Researcher: The target is a Streptomyces protein containing a 4'-phosphopantetheinyl transferase domain, and this may be just one domain of it: MSVARISRLLDSSSGRLLADHFTNREREELDRVSNGRLETLSGRIAAKEAVIKVLAPEGEIIRWAEVEILGPAGRAPRAHLSGRAAQLASERHLHAIEISISHEGPWAVAIAAGATGAPGTDRDRHNGGEA

The starting binder is a nanobody: QVQLVESGGGLVQSGDSLRLSCTASGRIFYLDAMGWYRQAPGKRRELVADILPGGPAFYADSVKGRFTISRDNTKDTVYLQMNSLKPEDTAVYYCNADDLRVLKEYWGKGTQVTVSS

Here is the predicted structure of the unmutated complex.
Amino acid sequence: MSVARISRLLDSSSGRLLADHFTNREREELDRVSNGRLETLSGRIAAKEAVIKVLAPEGEIIRWAEVEILGPAGRAPRAHLSGRAAQLASERHLHAIEISISHEGPWAVAIAAGATGAPGTDRDRHNGGEA
Amino acid sequence: QVQLVESGGGLVQSGDSLRLSCTASGRIFYLDAMGWYRQAPGKRRELVADILPGGPAFYADSVKGRFTISRDNTKDTVYLQMNSLKPEDTAVYYCNADDLRVLKEYWGKGTQVTVSS
């Protein structure tokens, strides 16, 4: 996701991007970012899209608010799923989705990987959600 | 190298509809966001609509409810359905796409849309 593209979306939407597509918790975290808020936002959007690709590889539309990305300062970002996103995770037997966000110059890039398996003490990862 | 080829522009009257299309061709890796921008004479280029590969679509306030963006990922094609056109919509319309595997943003050459009263 180009950071410049996200800046253009913010400029053209009169603030509706965050209000319509992000949860209150996400907006509160973004409000606390003192430096690099645009880069942080761009990374969160990239992470949402990466998680959606794991959940719906055939392209079912998932609302961004159902894929909540939270990561307080100094902590790795995590996905919190609700609604249809949570239903899809259950249907695909995904009990964990790991996210990594990086920035390369004017770009924010994210990857997501799912782990499959029955709930319990088994921690082995499976190839669920491979791209 | 990727090329974006727009089509569907033209001269129409106020209240008419047009459908723009844009196809990515060439050495295609991984297209992420695709979108439409426009530039009227004497104005800055502005976002019209963006669409992500998962389907979320975003619109400028000035076109919301009148324009619809859609994409066909199997054809690397993005569409802009423009309904209830107004003279204020007169501009050159540019297709745009992000390619994440090479971290490059591509722009088309543009197609003219002219809306007469």

With each chain numbered sequentially, how does it sit?

Modeller: Every structure and outcome here comes from prediction, not from measurement. The nanobody lies across the target's first helix, where binder D50, D98 and E105 form salt bridges with target R5, and E105 also pairs with R8. CDR2 rests against target L9 and W64, while CDR3 covers W107 on a strand.

Researcher: The first candidate is N96->F. Binder N96, in CDR3, hydrogen-bonds to target R5. What happens?

Modeller: Computed binding goes down, and the model finds no reliable pose. Phenylalanine cannot keep that hydrogen bond and may be too bulky here.

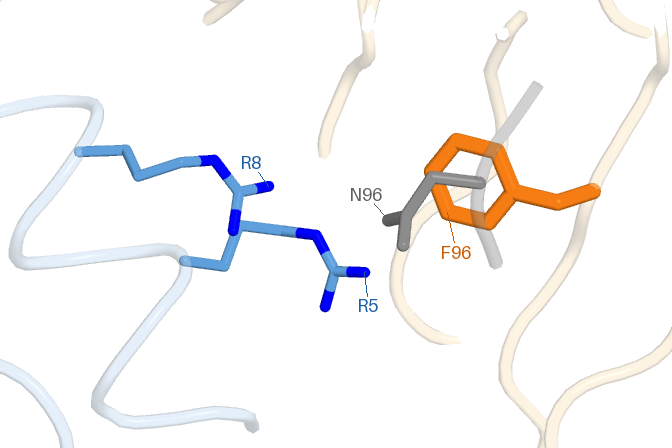
N96->F near target R5 and R8, with the old side chain gray, the new one orange and target residues blue. These views use one predicted model apiece and draw its polar contacts as dashes; some don't hold up in repeat predictions, and the text doesn't count them.

Researcher: What about E105->H? This CDR3 glutamate pairs with target R5 and R8 and leans on W107.

Modeller: That is computed to be unfavorable, with the binder's placement left uncertain. A mostly neutral ring probably suits the two arginines less well than an acid.

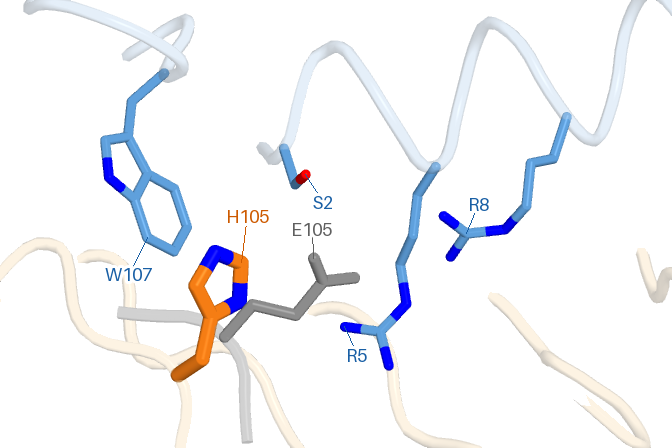
E105->H with target S2, R5, R8 and W107.

Researcher: In CDR2, L52 lies against target M1, E49 and W64. How does L52->D fare?

Modeller: It is less likely to bind, by the model, and no dependable pose emerges. It would put a negative charge in largely nonpolar surroundings next to target E49, which is presumably costly.

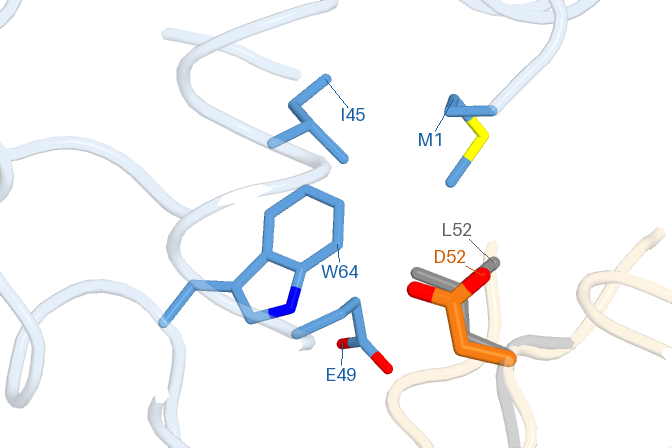
L52->D, laid onto the earlier design's pose, with target M1, I45, E49 and W64.

Researcher: And L103->K? This CDR3 leucine touches target E104 and W107, and its backbone hydrogen-bonds to W107.

Modeller: Computed binding is about level. Lysine keeps the packing and forms a salt bridge with E104, but the backbone bond disappears, as do binder D98's bond to target S2 and binder E105's contact with W107. These may cancel out. The starting design remains the current lead.

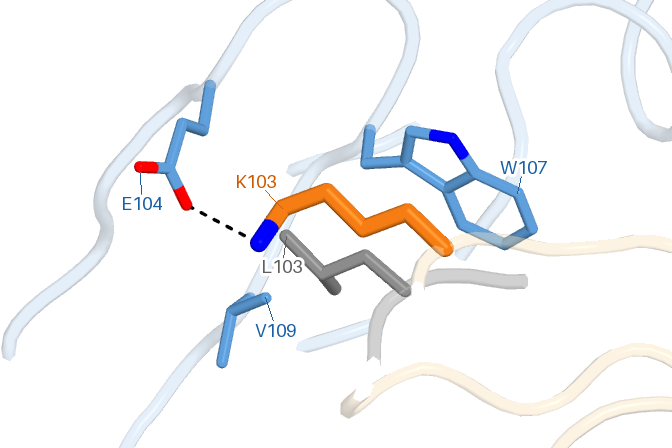
L103->K with target E104, W107 and V109.

Researcher: Also in CDR3, L100 rests on target W107. What does L100->E do?

Modeller: Computed binding goes up sharply, and this becomes the current lead. The glutamate hydrogen-bonds to the backbone of target M1. An acid may suit the exposed backbone at the start of the chain, though one bond hardly explains so large a gain.

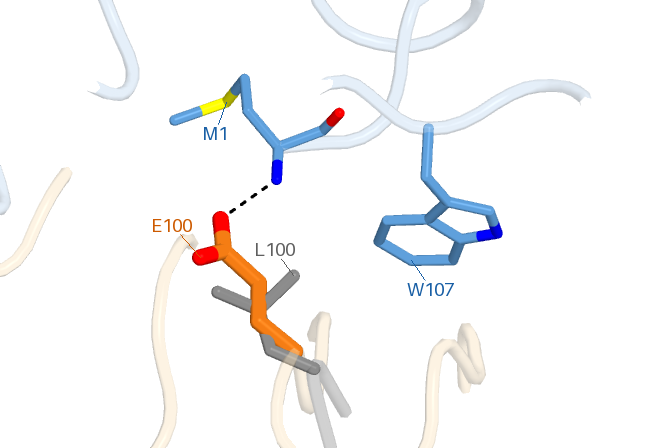
L100->E with target M1 and W107.

Researcher: Suppose the current lead takes L103->E, at the leucine lying against target E104 and W107.

Modeller: That is computed to be strongly unfavorable. The W107 contacts survive, but the new acid sits close to target E104. Binder L47 also loses target S12, and binder L52 loses E49. Since lysine was tolerated here, charge repulsion is the likely cause.

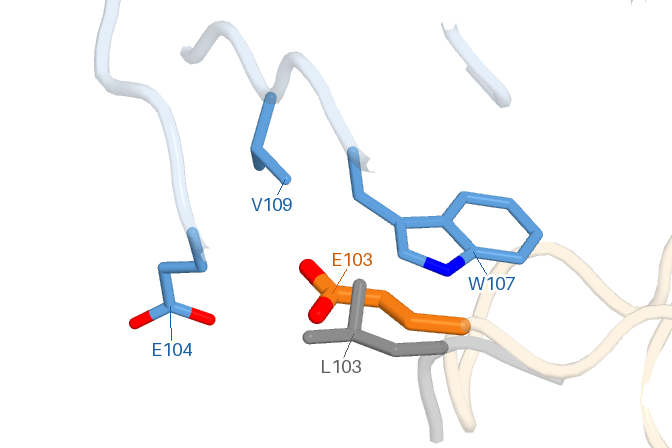
L103->E with target E104, W107 and V109.

Researcher: What of G55->L in CDR2? The glycine's backbone hydrogen-bonds to target E49.

Modeller: The candidate is about as likely to bind, by the model, so the current lead stays. Leucine reaches target H21 and W64, but binder G54 and position 55 lose their bonds to E49, and binder P56 leaves W64. The loop seems to exchange one set of contacts for another.

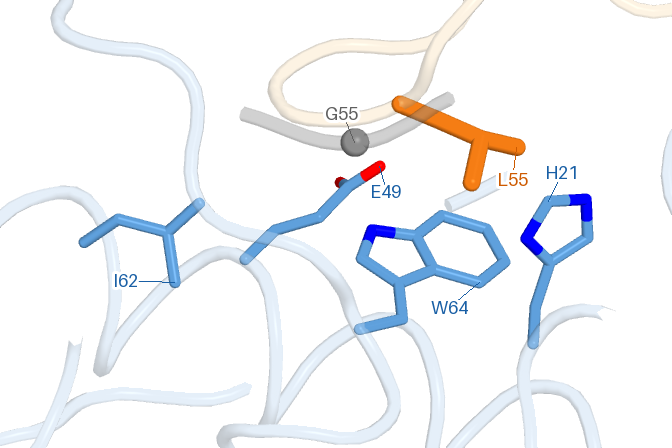
G55->L with target H21, E49, I62 and W64.

Researcher: Its neighbor G54 also bonds to target E49 through the backbone. How about G54->A?

Modeller: This replacement is computed to be favorable and joins L100->E in the current lead. Alanine keeps the bond and adds contact with target I52. The methyl group probably fills a small space without disturbing the loop.

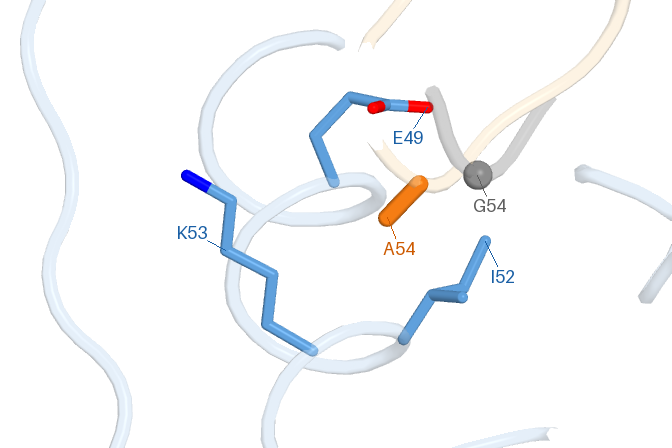
G54->A with target E49, I52 and K53.

Researcher: D50, in CDR2, forms a salt bridge with target R5 and touches L9. What follows from D50->S?

Modeller: Computed binding goes down steeply. Serine only grazes those residues, and a salt bridge between binder D61 and target R16 also disappears. Losing a charged partner for R5 is the likeliest explanation.

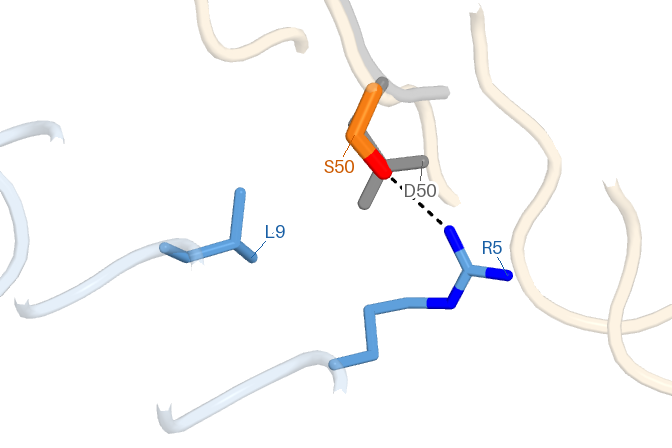
D50->S with target R5 and L9.

Researcher: In CDR1, G35 makes only faint contact with target R5. And G35->K?

Modeller: The nanobody is much less likely to bind, by the model, which cannot place it with confidence. A long, positive side chain would plausibly crowd and repel R5.

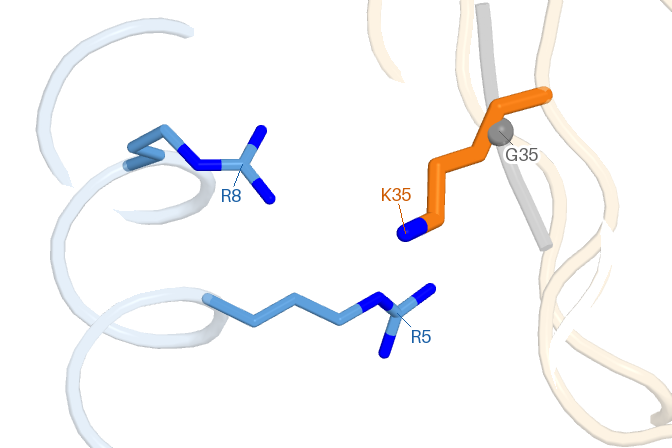
G35->K with target R5 and R8.

Researcher: The binder's K104, in CDR3, just brushes target W107. What does K104->W bring?

Modeller: It is computed to be roughly neutral and is not kept. Tryptophan is just as marginal a contact, suggesting this side chain contributes little. Elsewhere, binder D98 regains its bond to target S2, while binder D61 loses target R16.

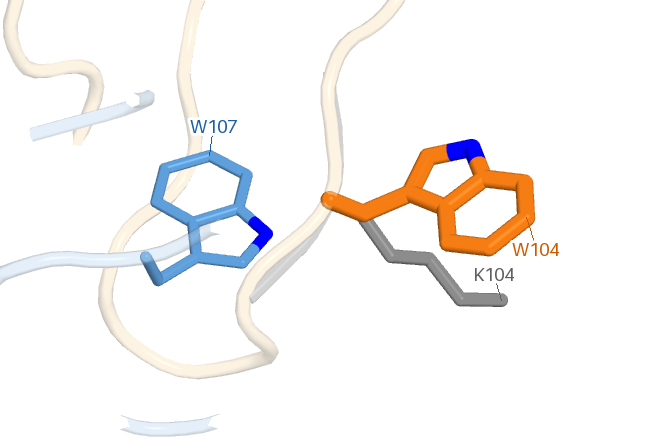
Binder K104->W with target W107.

Researcher: How does E105->D compare, given the glutamate's salt bridges to target R5 and R8?

Modeller: Computed binding hardly moves, and the current lead stands. The shorter aspartate loses both bridges and only skims W107, while binder D98 picks up target S2. Considering the histidine result, nearby negative charge may matter more than those exact bridges.

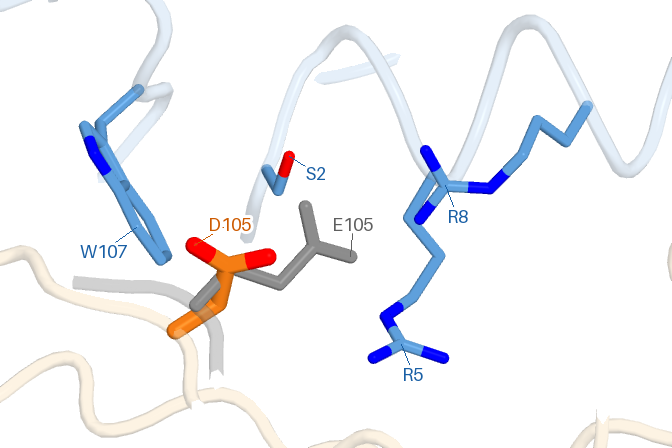
E105->D with target S2, R5, R8 and W107.

Researcher: Take L52->F, at the leucine touching target M1, E49 and W64.

Modeller: By the model it is more likely to bind, so the current lead now carries L52->F/G54->A/L100->E. The ring keeps those contacts and adds target R5, I6 and L9, and binder D98 bonds to target S2 again. A larger nonpolar group appears to fill this hollow better.

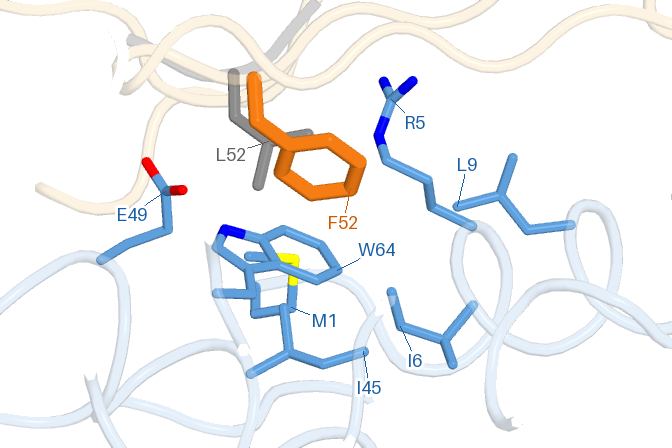
L52->F with target M1, R5, I6, L9, I45, E49 and W64.

Researcher: F58, in CDR2, covers target L9, L17, H21 and W64. What about F58->L?

Modeller: There is no real change in computed binding, and phenylalanine stays. Leucine touches the same residues, so an aromatic ring seems unnecessary.

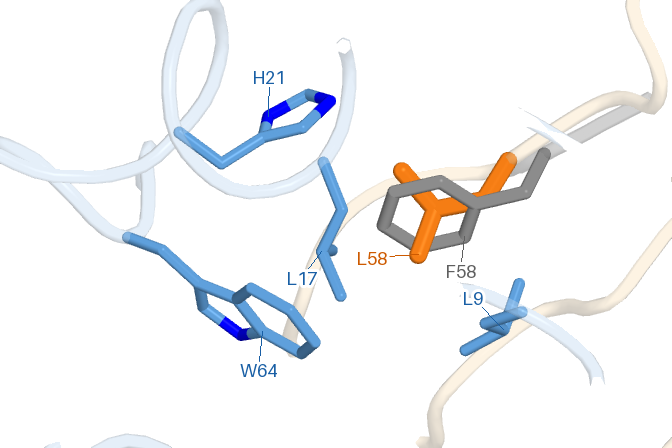
F58->L with target L9, L17, H21 and W64.

Researcher: G55 now has only a glancing contact with target I61. What does G55->H do?

Modeller: It is computed to be about even and is not carried forward. Histidine lies against target H21, R63 and W64 and bonds to W64's backbone, while binder A54 gains a backbone bond with target I62. However, binder P56 shifts from W64 to I61, D98 loses target S2, and E100 stops packing against M1. As with leucine, gains seem to offset losses.

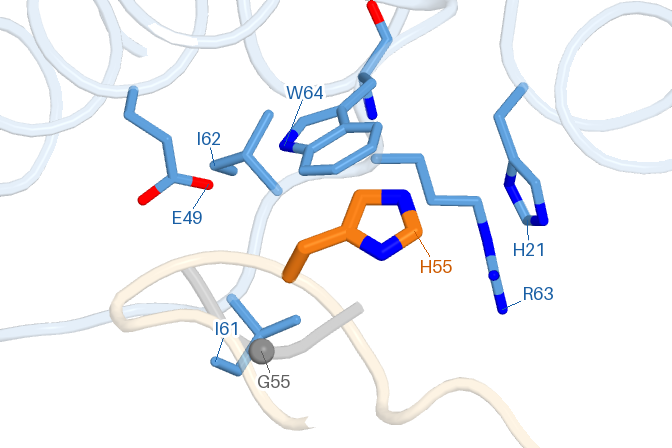
G55->H with target H21, E49, I61, I62, R63 and W64.

Researcher: And F58->E, replacing the ring that lies on target L9, L17, H21 and W64?

Modeller: Computed binding holds roughly steady, leaving the current lead in place. Glutamate loses W64 and approaches the like-charged target D20, but it keeps L9 and L17, touches R16 and hydrogen-bonds to H21. Polar contacts may compensate, so this position looks tolerant.

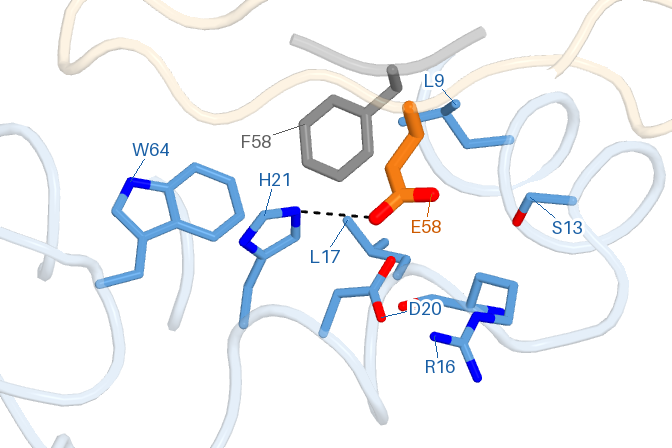
F58->E with target L9, S13, R16, L17, D20, H21 and W64.

Researcher: In CDR3, D98 pairs with target R5, touches W107 and bonds to S2's backbone. How does D98->E fare?

Modeller: It is neither more nor less likely to bind, by the model, so aspartate stays. Glutamate preserves those contacts and adds another bond to S2, and binder E100 pairs with target K53. Meanwhile, binder F52 loses R5 and I6, and A54 trades its E49 bond for one to I62. Either acid appears to serve.

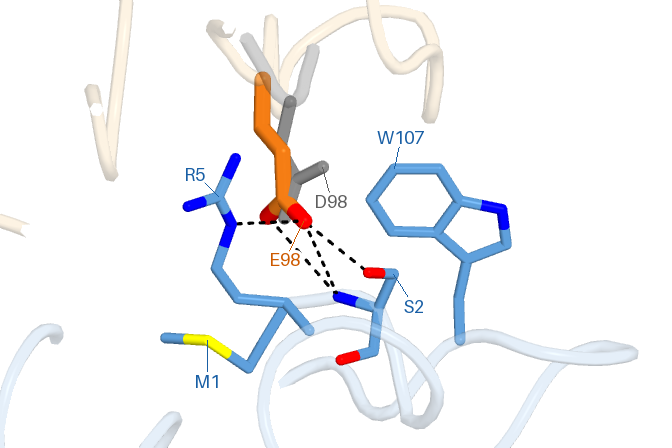
D98->E with target M1, S2, R5 and W107.

Researcher: What about F52->N? The ring touches target M1, R5, I6, L9, E49 and W64.

Modeller: Computed binding goes down. Asparagine retains only E49 and W64, and a new salt bridge from binder D32 to target K53 does not make up for it. Together with aspartate, leucine and phenylalanine, this suggests the hollow prefers nonpolar bulk.

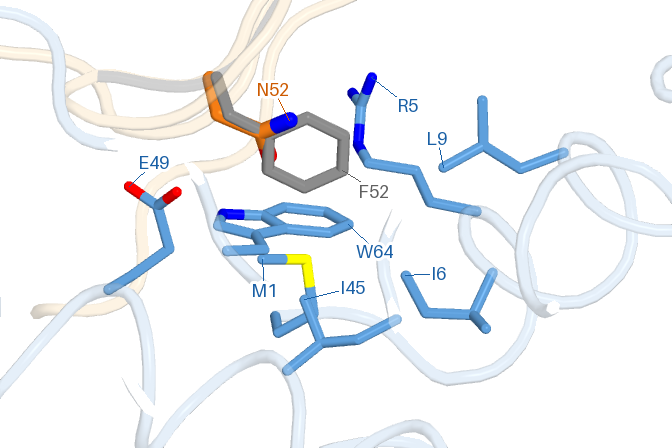
F52->N with target M1, R5, I6, L9, I45, E49 and W64.

Researcher: Which design comes out best overall?

Modeller: The one with L52->F/G54->A/L100->E. It has a confidently modelled interface and is computed to be far more favorable than the start: QVQLVESGGGLVQSGDSLRLSCTASGRIFYLDAMGWYRQAPGKRRELVADIFPAGPAFYADSVKGRFTISRDNTKDTVYLQMNSLKPEDTAVYYCNADDERVLKEYWGKGTQVTVSS

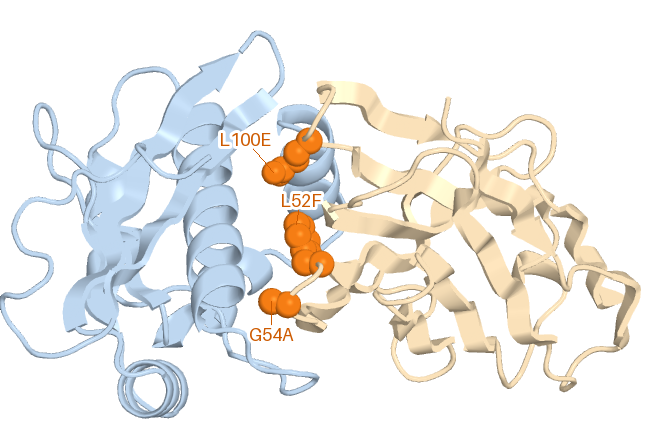
The final complex, with the target pale blue, the binder pale orange and side chains that differ from the start as orange spheres.

Researcher: So what does this target want from a binder?

Modeller: The predictions favor acidic and polar partners around target R5 and R8: aspartate at binder position 50, asparagine at 96, and either acid at 98 and 105. They also favor glutamate at 100 beside target M1, a large nonpolar ring at 52 between the first helix and W64, and alanine at 54 against I52. Binder positions 55, 58 and 104 tolerated the replacements tried, without gain.

They argue against removing the acid at 50 or 105, adding bulk at 96, or placing lysine at 35 near R5. They also disfavor small polar residues at 52 and an acid at 103 facing target E104, where leucine or lysine serves.